Biochemist: What surface does this minibinder cover on its target, ribonuclease P/MRP protein subunit POP5 from Wallemia mellicola?

Target: MVRFKNRWIIAEIIFPDSPPFEDSPNTEKRLDGKQILQSIRRNIAHNFGDHGAGSVANSLSLKYHSAITRLCIFRIAREYKDMLHAALTLTTSLSEYDVCIRVLHVSGTIRKVQEAAIRYNREAILNTSSDTQEEDLDTSKNDIMAIEN

Starting binder: IIRIIIWEILKKDWEEELKKLKRKPRKLGDKDNNKRDKRILRIFIKIFLKIYRRMDKLLRRDRNRRKKNNNPFLIYRYLRRKFRRLIKEVIERI

Predicted complex (target, then binder):
């Protein structure tokens, strides 16, 4: 019997020079999943104090991040979903980069998250003029479907 | 300019939600300050997300007109700074 009540959040990291306002062929911004998670934990502590930091320390996971599409998938305990959503919305920087984080989708099931994430990534990849579109689409789908092995 | 108009709408909604909170009885019987503070924070976060969702609807309507707001980054940045200040004021009063 499964009693873990988790929520899945899809979010997009937006840089000041991201599409649609400029081409974003530049994946050189060095922001990996570990840095993203550390920055979000720090931002929660900053915005909500020790109460917030203690609440998410053991339940927040970053399950997916694409350096190409900048899509992130988080898993969080249900009771802290709103706090994470607010923290993402209030984020002004990740590591040294000025960013905006936009929450795109919240779901209670991994299947719905996977379906939505594939759709968001597909739209982002198809809007580029990259020669590697087909490879990126396959990689995107495979990586998203591998979540929760 | 658009960000100022959106902020005035959101500020009004914020004040209305705070008035509703003051009208509710606060006889919780809970003398543990940590439990009270957690409850207050949870309620505040729900109010914040409700108002943010309205902001997102307003921004989407503006984008559908297509000639303005090609980069929402500045509008989100302005509004986030305003909300961050409000959240700090609530947390400091807890």
């Amino acid at each position: 019997m499964v009693r873990f009540k988790n929520r899945w959040i899809i979010a997009e990291i937006i840089f000041p020079d991201s599409p649609p306002f400029e081409d974003s062929p530049n994946t050189e911004k060095r922001l990996d999943g570990k840095q993203i998670l550390q920055s979000i934990r720090r931002n929660i502590a900053h915005n909500f104090g020790d109460h917030g930091a203690g609440s998410v320390a053991n339940s927040l996971s970053l399950k997916y991040h694409s350096a190409i599409t900048r899509l992130c998938i988080f898993r969080i305990a249900r009771e802290y979903k709103d706090m994470l959503h607010a923290a993402l919305t209030l984020t002004t920087s990740l590591s040294e980069y000025d960013v905006c984080i936009r929450v795109l989708h919240v779901s209670g099931t991994i299947r719905k998250v996977q379906e939505a994430a594939i759709r968001y990534n597909r739209e982002a990849i198809l809007n580029t003029s990259s020669d590697t579109q087909e490879e990126d689409l396959d990689t995107s789908k495979n990586d998203i479907m591998a979540i929760e092995n | 300019i658009i960000r100022i108009i959106i902020w005035e709408i959101l500020k009004k909604d914020w004040e209305e939600e705070l008035k509703k909170l003051k009208r509710k009885p606060r006889k919780l019987g809970d003398k543990d300050n940590n439990k009270r503070d957690k409850r207050i924070l949870r309620i505040f976060i729900k109010i914040f997300l409700k108002i943010y969702r309205r902001m997102d609807k307003l921004l989407r309507r503006d984008r559908n007109r297509r000639k303005k707001n090609n980069n929402p980054f500045l509008i989100y940045r302005y509004l986030r700074r305003k909300f961050r200040r409000l959240i700090k004021e609530v947390i400091e009063r807890i």

Structural biologist: Its second and third helices lie across a helical patch and the neighbouring strands and loops. Every structure and binding verdict here comes from computation, not experiment.

Biochemist: Would swapping the binder's phenylalanine 73 to tyrosine and isoleucine 87 to tryptophan mature affinity?

Structural biologist: No, predicted affinity stays about flat. Tyr73 trades the target's Asp98 for Phe15. Trp87 gains a hydrogen bond to the target's Asn47 backbone but leaves its Leu90. The exchanges may cancel, and neither swap stays.

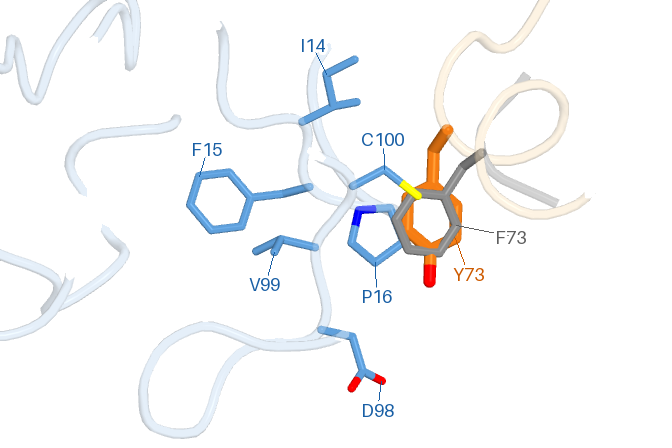
Phenylalanine 73 to tyrosine near target Phe15, Pro16 and Cys100, with the old side chain gray, the new orange and the target blue. In every panel, a dashed line is a polar contact in that particular model; only those that persist from model to model count as bonds in the text.

Biochemist: Do aspartate 62 to alanine, proline 72 to isoleucine and isoleucine 87 to phenylalanine help or hurt?

Structural biologist: Neither, by prediction. Position 62 has no stable contact either way, Ile72 loses proline's contact with target Phe21, and Phe87 meets the same target Phe48 and Leu90 as isoleucine. The starting sequence remains the working design.

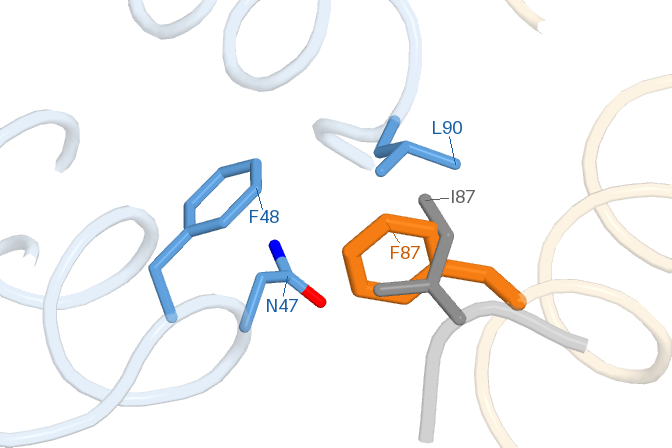
Isoleucine 87 to phenylalanine beside target Phe48 and Leu90.

Biochemist: Is the binder improved by isoleucine 45 to tyrosine, asparagine 71 to methionine and tyrosine 76 to lysine?

Structural biologist: It appears not; predicted binding worsens sharply, with no reliable placement. Ile45 normally nestles against target Phe48, Asp82 and Met83, where tyrosine may be too bulky. Methionine cannot reproduce Asn71's hydrogen bond to the target's Pro16 backbone, and lysine removes a ring resting on its Cys100. Any could be responsible.

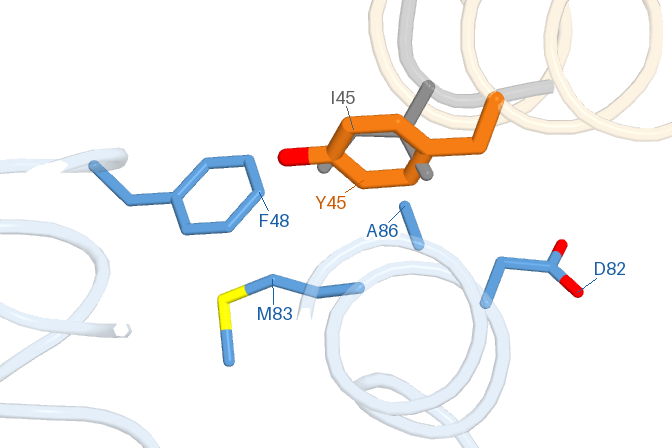
Isoleucine 45 to tyrosine near target Phe48, Asp82 and Met83.

Biochemist: Would asparagine 71 to glutamate with isoleucine 87 to phenylalanine mature affinity?

Structural biologist: No, predicted affinity erodes, and the binder's position is uncertain. Phe87 was tolerated in different company, so suspicion falls on Glu71, which cannot donate asparagine's hydrogen bond to the target backbone.

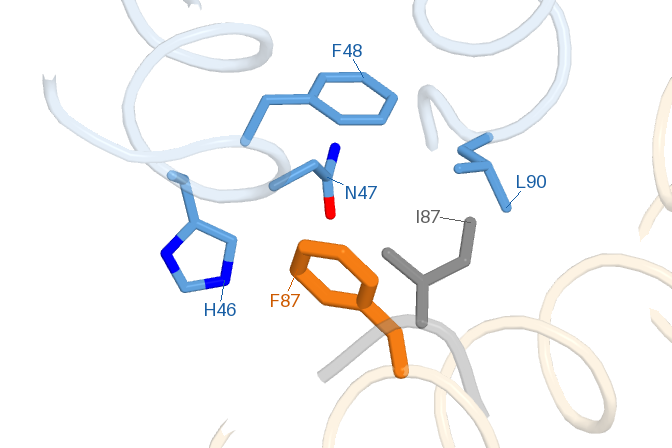
Isoleucine 87 to phenylalanine near target Asn47, Phe48 and Leu90.

Biochemist: Do proline 72 to isoleucine, tyrosine 76 to glutamate and isoleucine 87 to leucine help or hurt?

Structural biologist: They help greatly in the prediction, and this variant becomes the working design. Glu76 forms a salt bridge with target Arg102, where tyrosine simply leaned on Cys100. Ile72 leaves target Phe21 and just grazes Arg102, while Leu87 keeps target Phe48 but loses Leu90. The charge pairing is an attractive explanation, but three swaps arrive together and the binder shifts position.

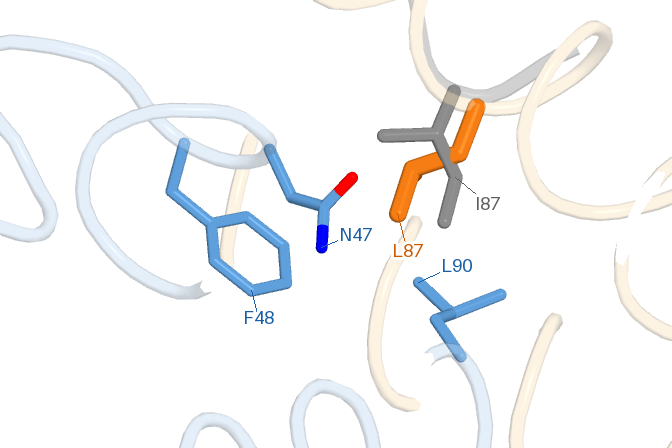
Isoleucine 87 to leucine beside target Phe48 and Leu90.

Biochemist: Is that design improved by phenylalanine 48 to methionine, arginine 77 to histidine and arginine 80 to tyrosine?

Structural biologist: It appears not; predicted binding is far worse, without a dependable pose. The binder's own Phe48 covers target Ala86, Thr89 and Leu90, and Arg77 pairs with target Asp98. Arg80 hydrogen-bonds to the backbone of target Thr89 and Ile101, which tyrosine probably cannot bridge. All three sites change, so blame is unclear.

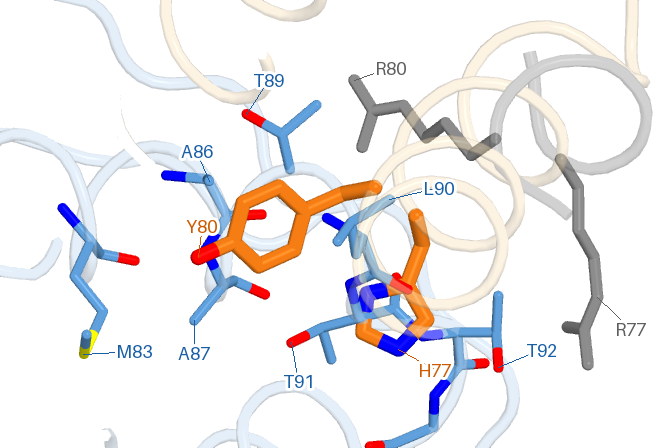
Arginine 80 to tyrosine and arginine 77 to histidine, overlaid on the earlier pose near target Thr89, Leu90 and Thr92.

Biochemist: Would leucine 49 to serine and arginine 84 to tyrosine mature affinity?

Structural biologist: No, predicted affinity erodes badly, and no convincing complex emerges. Serine is probably too small and polar to replace Leu49 against target Asp82, His85 and Ala86. Tyrosine may also miss Arg84's contact with target Asn47 and hydrogen bond to Thr92.

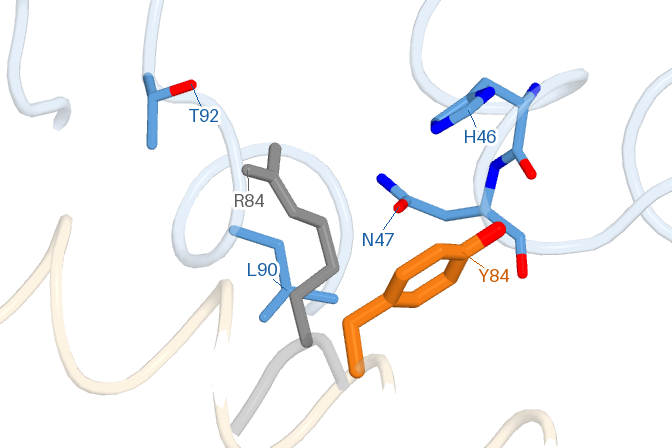
Arginine 84 to tyrosine, overlaid on the earlier pose near target Asn47 and Thr92.

Biochemist: Do tyrosine 52 to glutamate, arginine 63 to glutamine and arginine 80 to phenylalanine help or hurt?

Structural biologist: They hurt severely in the model, leaving the docking uncertain. Removing Arg63 should ease repulsion from target Arg102. But glutamate replaces the ring lying on target Thr89, and phenylalanine's side chain cannot donate Arg80's hydrogen bonds. Those costs may dominate.

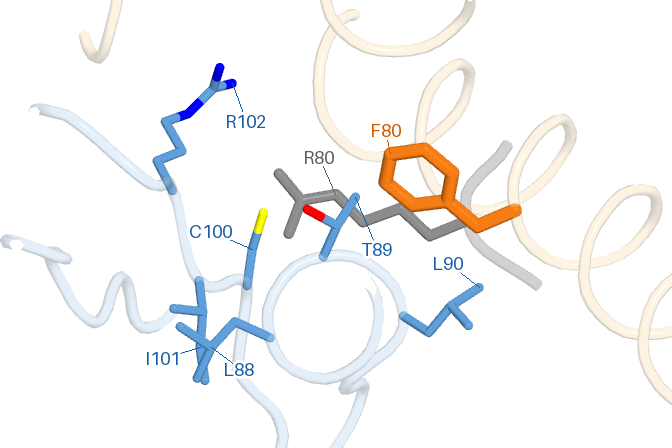
Arginine 80 to phenylalanine near target Thr89, Cys100 and Ile101.

Biochemist: Is the binder improved by lysine 68 to methionine, arginine 77 to glutamate and isoleucine 91 to arginine?

Structural biologist: It appears not; predicted binding falls steeply, with no trustworthy pose. Lys68 has no lasting contact to lose. However, Glu77 would face target Asp98 with a like charge, and Arg91 puts a charge where isoleucine meets target Phe48. Either might be costly.

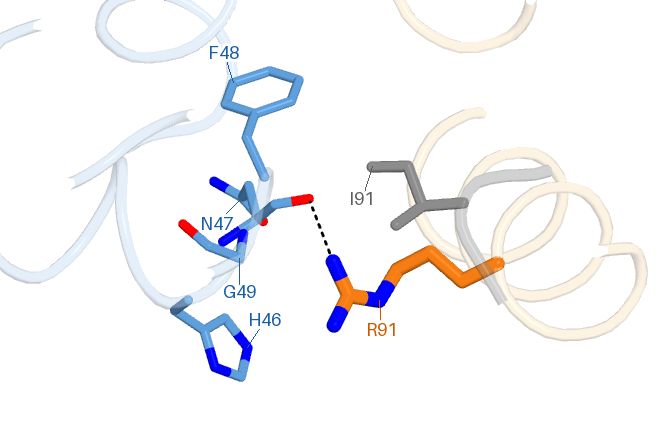
Isoleucine 91 to arginine near target Asn47 and Phe48.

Biochemist: Would asparagine 69 to histidine and arginine 77 to phenylalanine mature affinity?

Structural biologist: Yes, predicted affinity matures, and both enter the working design. Where asparagine had no steady partner, His69 hydrogen-bonds to the target's Phe15 backbone and touches Ser18. Phe77 gives up arginine's salt bridge and hydrogen bond but lies across target Thr92, Asp98 and Cys100. That bridge is evidently dispensable here, though either swap could supply the gain.

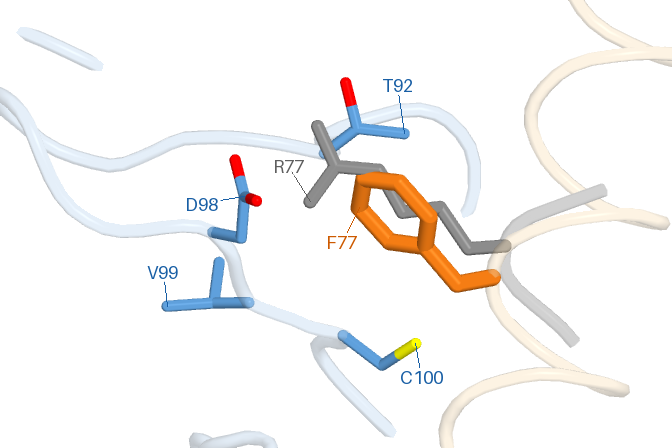
Arginine 77 to phenylalanine against target Thr92, Asp98 and Cys100.

Biochemist: Do asparagine 70 to arginine, lysine 88 to arginine and isoleucine 91 to valine help or hurt?

Structural biologist: They help, by prediction, and all carry forward. Arg70 turns a hydrogen bond with target Asp17 into a salt bridge. Arg88 hydrogen-bonds to both target His46 and Asn47, whereas lysine reached only His46, and Val91 preserves the contact with target Phe48. The richer polar pairing plausibly explains the gain.

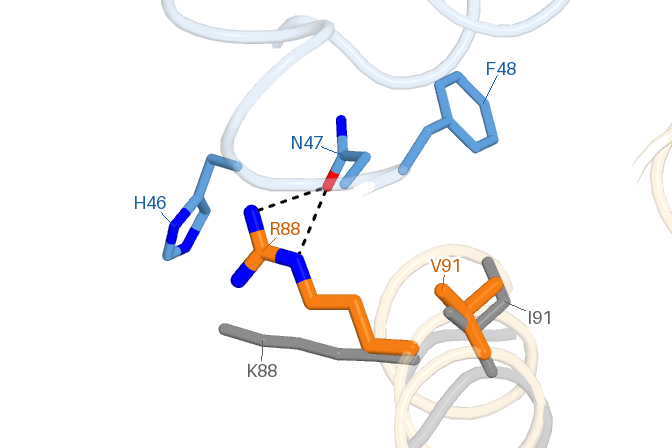
Lysine 88 to arginine and isoleucine 91 to valine beside target His46, Asn47 and Phe48.

Biochemist: Is it improved by phenylalanine 48 to leucine and phenylalanine 77 to tyrosine?

Structural biologist: It appears not; predicted binding hardly changes. Leu48 retains target Leu90 but loses Ala86 and Thr89, while Tyr77 keeps the ring's contacts and adds a hydrogen bond to target Asp98. These may offset each other, and neither is kept.

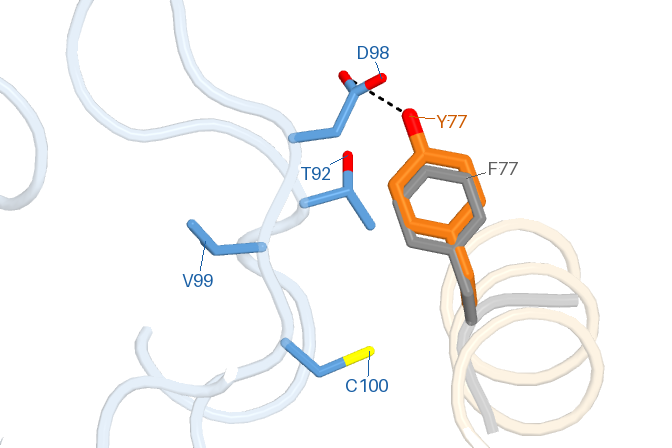
Phenylalanine 77 to tyrosine near target Thr92, Asp98 and Cys100.

Biochemist: Would isoleucine 45 to lysine, leucine 49 to histidine and arginine 63 to glutamine mature affinity?

Structural biologist: No, predicted affinity erodes greatly. The binder shifts, and none of the new residues holds a contact. Ile45 and Leu49 had covered target Phe48, Met83, His85 and Ala86, and polar replacements probably suit that largely nonpolar surface poorly, outweighing any relief near target Arg102.

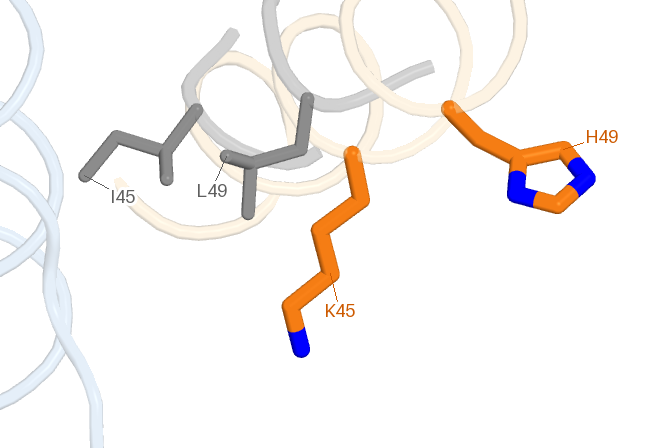
Isoleucine 45 to lysine and leucine 49 to histidine, with the old binder overlaid on the new pose and no target residue close enough to draw.

Biochemist: Do leucine 18 to phenylalanine, phenylalanine 48 to leucine and arginine 60 to tyrosine help or hurt?

Structural biologist: They hurt considerably in the prediction. Leu48 loses target Thr89, while positions 18 and 60 lack stable target contacts before and after. Since Leu48 was tolerated alongside Tyr77, the contacts don't explain so large a drop.

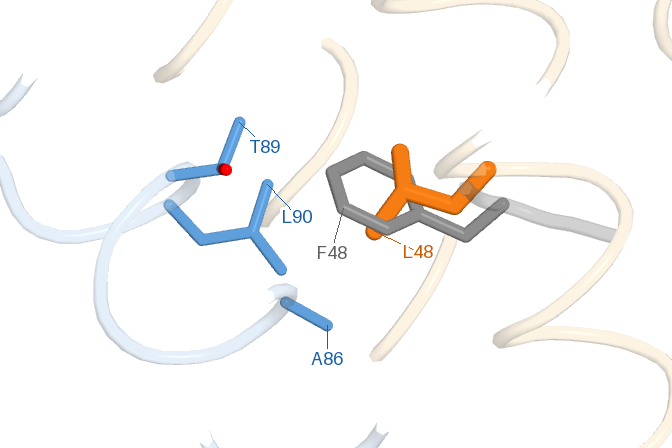
Phenylalanine 48 to leucine near target Ala86, Thr89 and Leu90.

Biochemist: Is the binder improved by phenylalanine 73 to valine and valine 91 to isoleucine?

Structural biologist: It appears not; predicted binding worsens. Phe73 spans target Ile14 through Pro16 and Asp98 through Cys100, whereas valine reaches only Ile14, Pro16 and Phe21. The binder's His69 also loses its hydrogen bond. Ile91 still touches target Phe48, so the missing ring is the likelier cause.

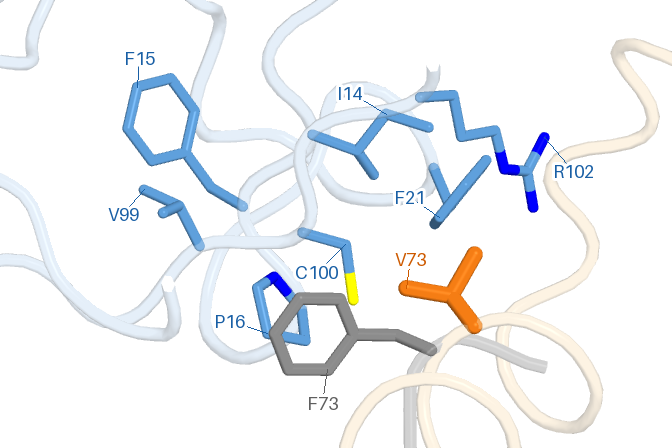
Phenylalanine 73 to valine near target Ile14, Pro16, Phe21 and Cys100.

Biochemist: Which design comes out best overall?

Structural biologist: The one carrying His69, Arg70, Ile72, Glu76, Phe77, Leu87, Arg88 and Val91. It is predicted to bind far better than the start, with a confidently modelled interface.

Final binder: IIRIIIWEILKKDWEEELKKLKRKPRKLGDKDNNKRDKRILRIFIKIFLKIYRRMDKLLRRDRNRRKKHRNIFLIEFYLRRKFRRLLREVVERI

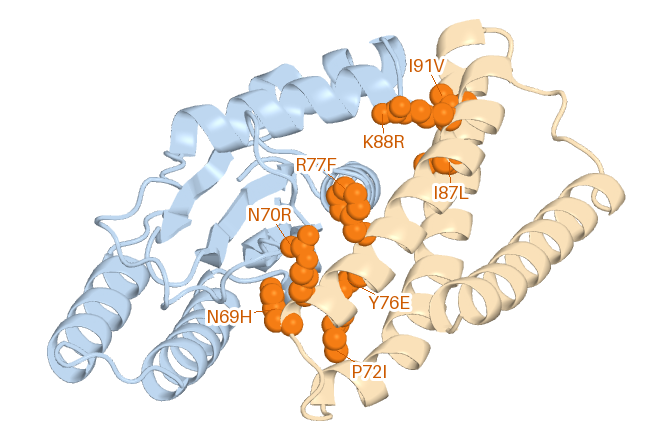
The final complex, with the target pale blue, the binder pale orange and side chains that differ from the start as orange spheres.

Biochemist: So what does this target want from a binder?

Structural biologist: The predictions favor nonpolar side chains at binder positions 45, 48, 49, 87 and 91, covering the target's Phe48 and its helix from Met83 to Leu90. They favor aromatic rings at 73 and 77, around target Cys100.

Among the binder's polar residues, they favor Glu76 opposite target Arg102, Arg70 opposite Asp17, and hydrogen-bond donors such as His69, Arg80, Arg84 and Arg88. They argue against polar or charged replacements at 45, 49 and 91, rings at 80 and 84, an acid at 77, shrinking Phe73 and replacing Asn71. Because swaps always come in groups, each preference remains an inference.